Designing a minibinder against a Chloroflexota RNA-binding protein

The starting design is a 64-residue minibinder that lies against its target with an N-terminal loop, helix 1 and helix 3. The target is an RNA-binding protein from unclassified Chloroflexota. All structures and outcomes here are computed predictions, untested by experiment.

Starting design: RISLELQRIHLIQHLREALKKPLTPEQRRKVKKAIETLENATVEELRQALKEAKKLLWEVMASQ

Target: MPLRDDLASLDAWGFAFPGPLRDELTALALAGVKTTTAGLFAEMEADGEALPAPGVREILLDTDQRPVAVIETVGCRVVRLADVDDRHAIDEGEGYANAAAFRASHERFWNGYIDDLRRRLGADFAIDDDTLVVLQRFRVVERLEPD

Folding the sequences together gives this model.
Amino acid sequence: MPLRDDLASLDAWGFAFPGPLRDELTALALAGVKTTTAGLFAEMEADGEALPAPGVREILLDTDQRPVAVIETVGCRVVRLADVDDRHAIDEGEGYANAAAFRASHERFWNGYIDDLRRRLGADFAIDDDTLVVLQRFRVVERLEPD
Amino acid sequence: RISLELQRIHLIQHLREALKKPLTPEQRRKVKKAIETLENATVEELRQALKEAKKLLWEVMASQ
């Protein structure tokens, strides 16, 4: 059966890149352990994306692009990378003890595709203290079963 | 969450894999059109193109 009509209008996305990391993060979100996620504000701006407002619902996708959950934004904020707080980092659910561990991991992730970022955002784009990051808090409001 | 540009790249890859499976002629036509639309979408068009292509992919997967 196709996706329910009430879900068809929702934006849908997955954590990270498809593969083992997405599968791990998806499982953590479904378990309620992961309640935050982060992205680069510059990428969101380049895409013409609005920050998700509290109450906005979106579909979470697995590695195969399958809908696995409906999530609802609790809150969303933009901060300097240097100003990310420990509570956000812990709630990422990946075992970060603090914001420094969060930052080290995310710097590796974003620097892993820095050439693509520079092609799209400018040759001077870099991940540093002043890089703006989008911090989104969410909850899973419905689990979606494959049919 | 990844950018719409990275989502475009990954979704096109999935749609191309779907073309390797048994599809009706109508499904095949729609998937090929969705790839073309994604490849040509401007920044302003990309969000909607992704939404429509994902919906199509889900419908195709449900019919398998």

In the binder's loop, R1 forms a salt bridge with target E58, and I2 rests on target A16 and F17. Helix 1 places binder L4 against target D47 and E49, and binder L6 and H10 around target F17. From helix 3, binder R47 and K51 pair with target D11, while binder W58 sits among target L3, A12, L61 and P67. Each mutant is made from and compared with the working design, the best sequence up to that point.

1. E5→Q removes a negative charge from helix 1, where the binder's glutamate lies against target R120. The mutant is predicted to engage the target more tightly than the starting design does, and becomes the working design. Q5 rests on the same arginine, so the contacts do not explain the gain. A neutral amide may be easier to accommodate near acidic target residues such as D47.

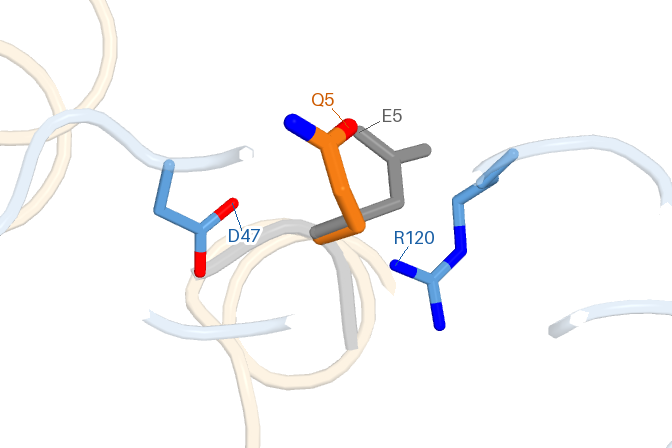
E5→Q beside target D47 and R120, with the old side chain gray, the new one orange and target residues blue, as in all close-ups. Throughout, dashed lines are the polar contacts of just the one model drawn; only those that persist from model to model count as bonds in the text.

2. A62→W puts a large ring near the end of helix 3, where the alanine touches target M1 and P2. Set against the working design, its predicted binding is judged worse, and A62 stays. W62 makes a backbone hydrogen bond with target M1 and leans on target D64 and R66, while the binder's distant N-terminal loop loses contacts with target A38, E43 and M44. Making room for the ring may shift how the binder sits.

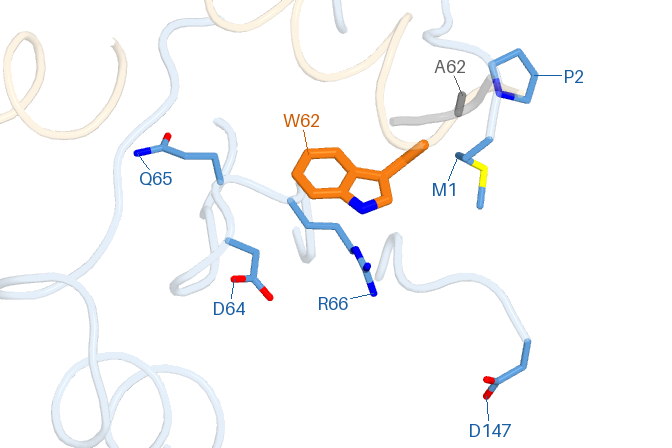
A62→W with target M1, P2, D64 and R66.

3. H10→Y exchanges one ring for another in helix 1, at a site resting on target F17 and P18. Upon this mutation, the complex is predicted to form more readily, and Y10 is carried forward. Tyrosine keeps both partners, and its larger ring probably covers their nonpolar surfaces better. Binder W58 also reaches target I59. The loop loses the same contacts as in the previous mutant, so those contacts appear dispensable.

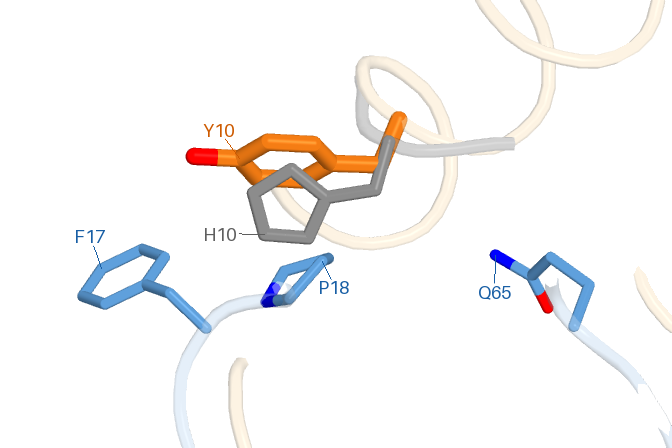
H10→Y with target F17, P18 and Q65.

4. S3→K replaces a small loop residue that touches target E43 with a long, positive one. In the prediction, what this does is reduce binding sharply, so S3 stays. The mutant cannot be placed reliably on the target, leaving no new contacts to interpret. Although lysine complements the nearby acids in charge, there may be too little room for it.

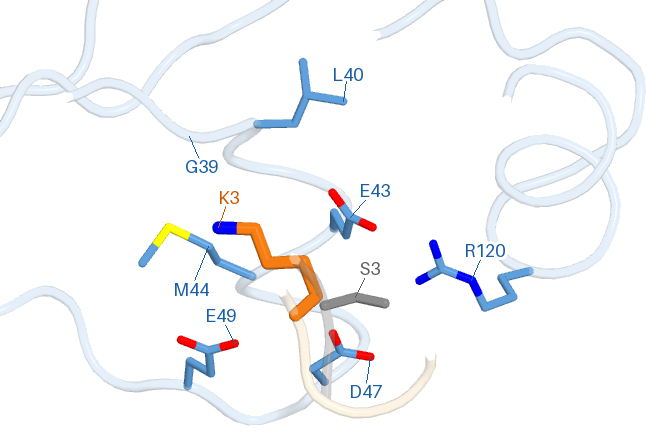
S3→K with target E43, M44, D47 and E49.

5. L4→R adds a positive charge at the start of helix 1, where the leucine lies against target D47 and E49 and hydrogen bonds to D47 through its backbone. The binder's modelled hold on the target is weaker, and L4 is retained. Arginine preserves those contacts and adds a salt bridge to target E49, so the contacts alone do not account for the loss. An exposed salt bridge may be worth less here than the fit of leucine.

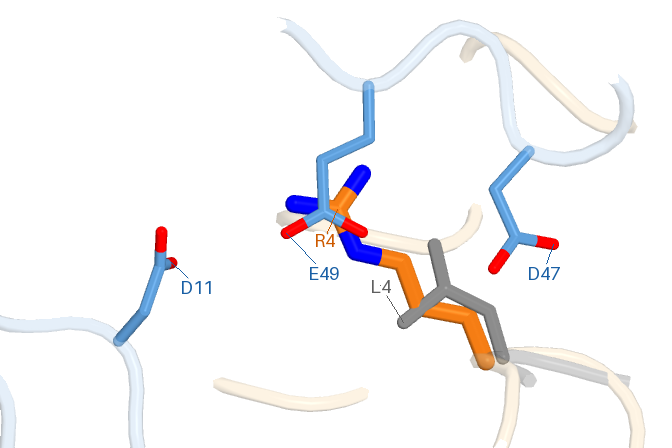
L4→R with target D11, D47 and E49.

6. R1→Q and I2→G alter the tip of the binder's loop together. R1 rests on target W13 and pairs with target E58, while I2 covers target A16 and F17. The computed verdict is a severely impaired binder, and neither mutation is kept. Q1 still touches target W13 but has no salt bridge, and G2 only grazes target G14. Losing a charge pair and a hydrophobic side chain probably loosens the loop, though this mutant cannot separate the two effects.

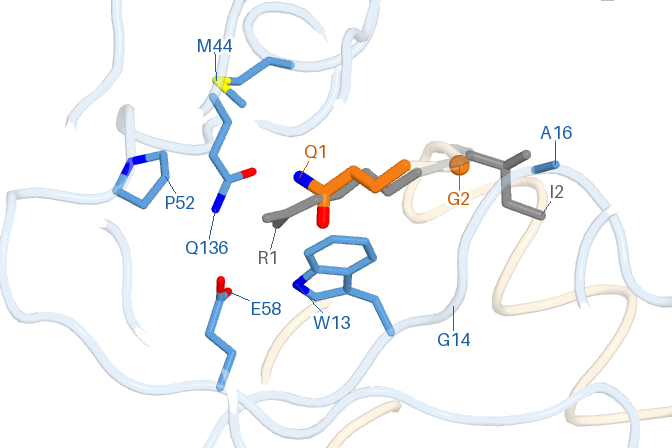
R1→Q and I2→G with target W13, G14, A16 and E58.

7. S3→R puts arginine in place of the loop serine next to target E43. This binder is predicted to engage the target far less tightly than the working design does, and is set aside. No dependable bound arrangement emerges. Taken with the lysine result, this suggests that position 3 does not accept long, positive side chains, whether because of their size or their charge.

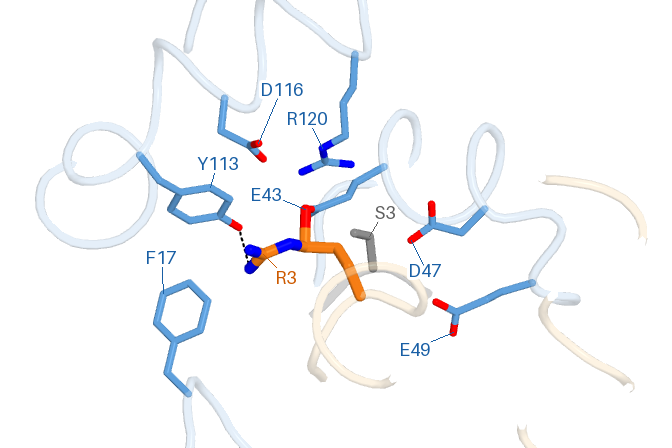
S3→R with target E43, D47, E49 and R120.

8. K55→S shortens a helix 3 lysine that only brushes target A8. Compared with the working design, its predicted binding is judged about equivalent, and K55 remains. The serine has no consistent contact with the target. The position seems to lie at the rim of the interface, where neither length nor charge contributes much.

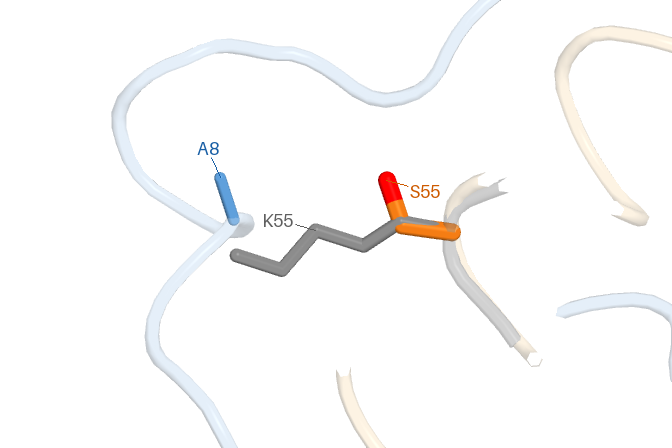
K55→S with target A8.

9. M61→Y introduces an aromatic ring into helix 3, where the methionine lies along target R66. With this mutation, the complex is expected to form about as readily as before, so the working design keeps M61. Tyrosine maintains the contact and adds a hydrogen bond to the backbone of target D64. That bond may do little more than replace one the backbone would otherwise make with water.

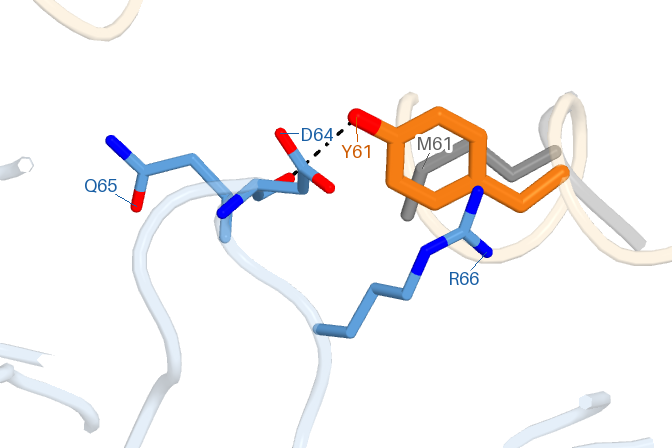
M61→Y with target D64, Q65 and R66.

10. L4→E and A62→G change both ends of the binder: L4 sits against target D47 and E49, and A62 against target P2. Their predicted effect is to reduce binding greatly, and both are dropped. E4 keeps the backbone hydrogen bond but brings its negative charge close to both target acids, while G62 leaves target P2 and just skims target D147. Repulsion at position 4 is a likely cause, although glycine could also fray the end of helix 3.

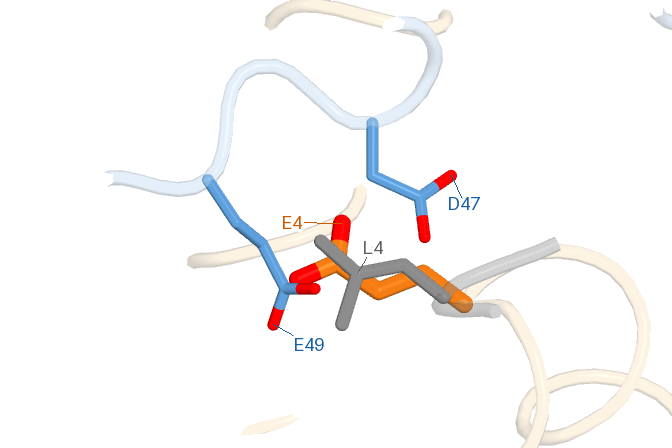
L4→E with target D47 and E49.

11. R1→E reverses the charge of the binder's first residue, which lies on target W13 and forms a salt bridge with target E58. The binder's predicted hold is much weaker, and R1 stays. How this mutant would sit is uncertain, but a glutamate in the old location would face an acid instead of complementing it. Both mutants lacking R1 fare badly, which points to a need for its positive charge.

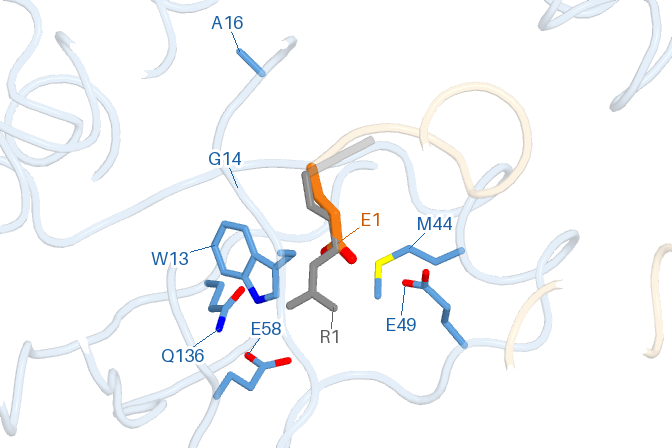
R1→E with target W13, E49 and E58.

12. W58→L and M61→E both fall in helix 3. The tryptophan contacts target L3, A12, I59, L61 and P67 and hydrogen bonds to the backbone of target Q65, while the methionine touches target R66. The prediction is a greatly impaired binder, and the pair is discarded. There is no trustworthy structure of the complex to inspect. Leucine has neither the breadth of tryptophan nor its ring NH, which plausibly explains the loss, but E61 may share the blame.

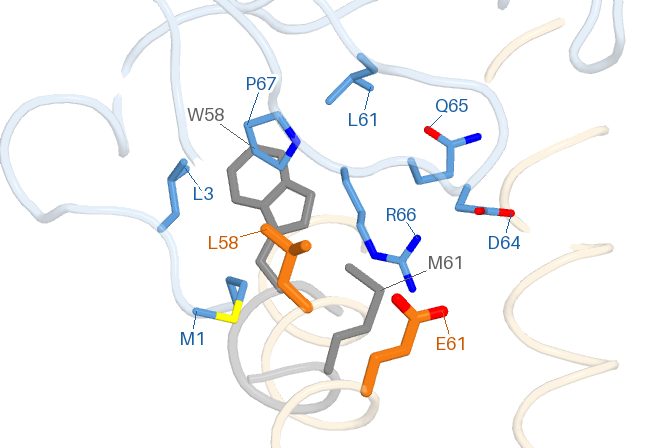
W58→L and M61→E with target L3, L61, Q65, R66 and P67.

13. Y10→N substitutes a small amide for the helix 1 ring that covers target F17 and P18. The mutant is predicted to engage the target less tightly than the working design does, so Y10 stays. Asparagine reaches target P18 but no longer F17. With tyrosine ahead of both histidine and asparagine, this patch appears to reward a broad aromatic surface.

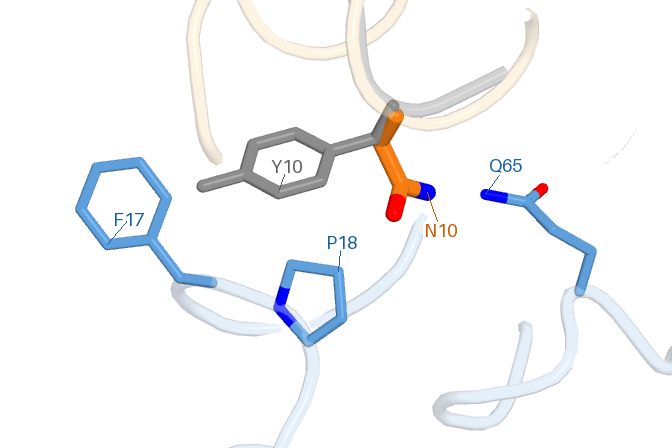
Y10→N with target F17, P18 and Q65.

14. L4→I and L11→F replace two helix 1 leucines with other hydrophobic residues. L4 contacts target D47 and E49, and L11 touches target Q65. Against the working design, predicted binding is judged far worse, and both leucines remain. The mutant finds no convincing position on the target. Isoleucine branches close to the backbone and could disturb the start of the helix, or phenylalanine could be too bulky; neither is tested alone.

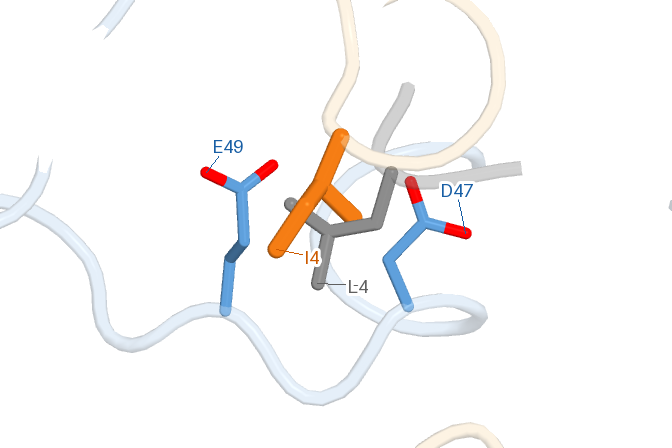
L4→I with target D47 and E49.

15. Q7→I places a branched, nonpolar side chain in helix 1, where the glutamine makes only glancing contact with target A12 and W13. The modelled complex forms much less readily, and Q7 is kept. Isoleucine touches target P18, and the binder as a whole sits differently. It may fit poorly in the original arrangement or favor a competing one, so even a residue with little direct contact can be costly to change.

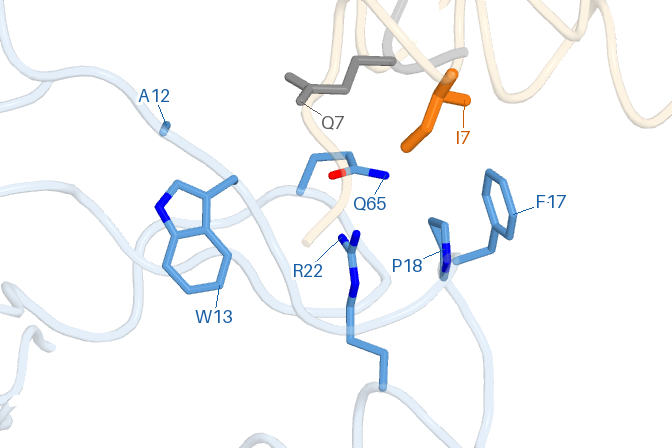
Q7→I with target A12, W13, F17 and P18.

16. R47→Q neutralizes a helix 3 arginine that forms a salt bridge with target D11. What this does is leave predicted binding roughly as it was, and the working design keeps R47. Glutamine hydrogen bonds to the same aspartate. Since binder K51 also pairs with target D11, a neutral polar partner at position 47 is probably enough.

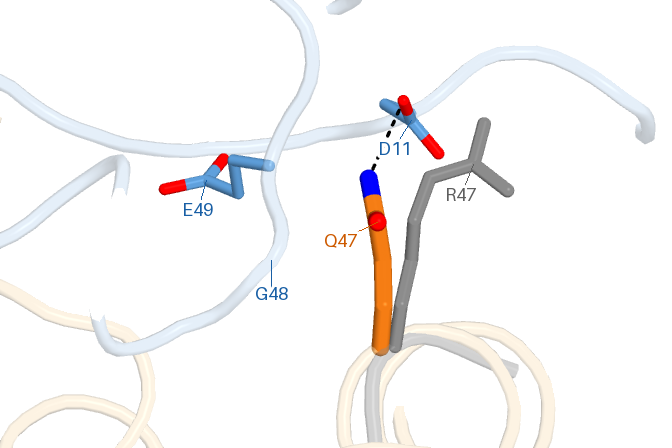
R47→Q with target D11, G48 and E49.

17. L6→F and M61→R change one residue in each contacting helix. L6 lies against target F17 and Y113, and M61 against target R66. The binder's predicted hold is stronger, and both mutations enter the working design. F6 keeps both aromatic partners and also reaches target D116. R61 hydrogen bonds to the backbone of target D64, though it sits near the like charge of target R66. Elsewhere, binder S3 trades target E43 for a hydrogen bond to D47, and binder H14 and L57 lose contacts with target T63 and Q65, respectively. Fuller packing by F6 is a plausible source of the gain, since Y61 also bonds to that backbone without benefit, but neither mutation is isolated.

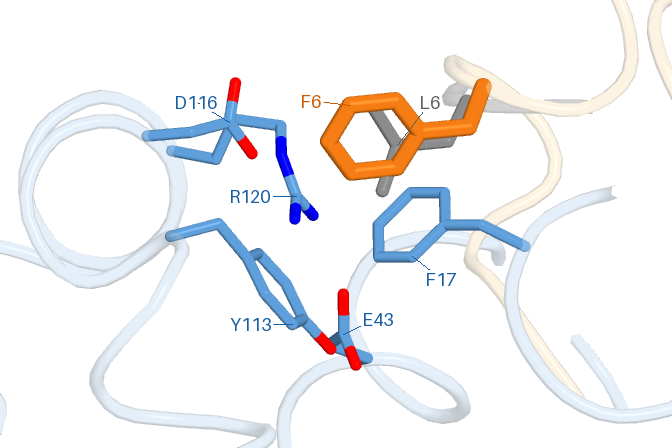
L6→F with target F17, Y113 and D116.

The best design overall carries E5→Q, L6→F, H10→Y and M61→R. It is predicted to bind far better than the starting design, and its interface is modelled with confidence.

Final design: RISLQFQRIYLIQHLREALKKPLTPEQRRKVKKAIETLENATVEELRQALKEAKKLLWEVRASQ

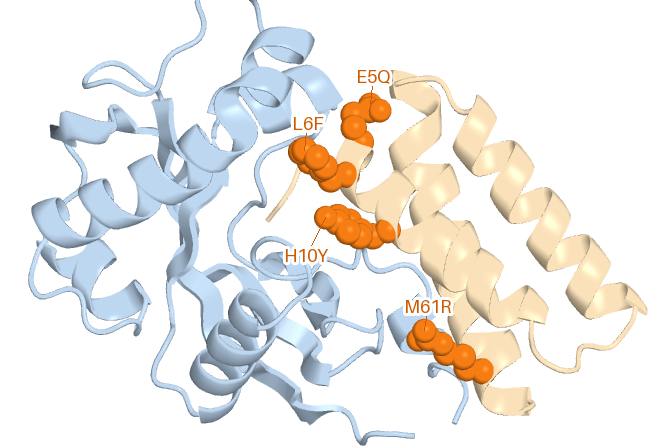
The final complex, with the target pale blue, the binder pale orange and the side chains that differ from the start shown as orange spheres.

Against this target, the predictions favor a binder that covers the patch at target F17, P18 and Y113 with nonpolar and aromatic side chains. Tyrosine at binder position 10 has the most direct support, while the evidence for I2 and F6 comes from paired mutations. Near the target's acidic residues, they favor arginine at position 1 to pair with target E58, a small serine at 3, leucine at 4 and neutral glutamine at 5, with glutamine also retained at 7.

On helix 3, the favored designs keep W58 in the hydrophobic site around target L61 and P67, and offer positive or hydrogen-bonding side chains to target D11 from positions 47 and 51, although K51 is never varied. Binder positions 47, 55 and 61 allow some latitude. The predictions argue against an acid at position 1 and probably at 4, long positive side chains at 3 or 4, isoleucine at 7, a small amide at 10 and tryptophan at 62. An added salt bridge or hydrogen bond does not by itself improve predicted binding; the side chain apparently has to suit the shape of its site as well.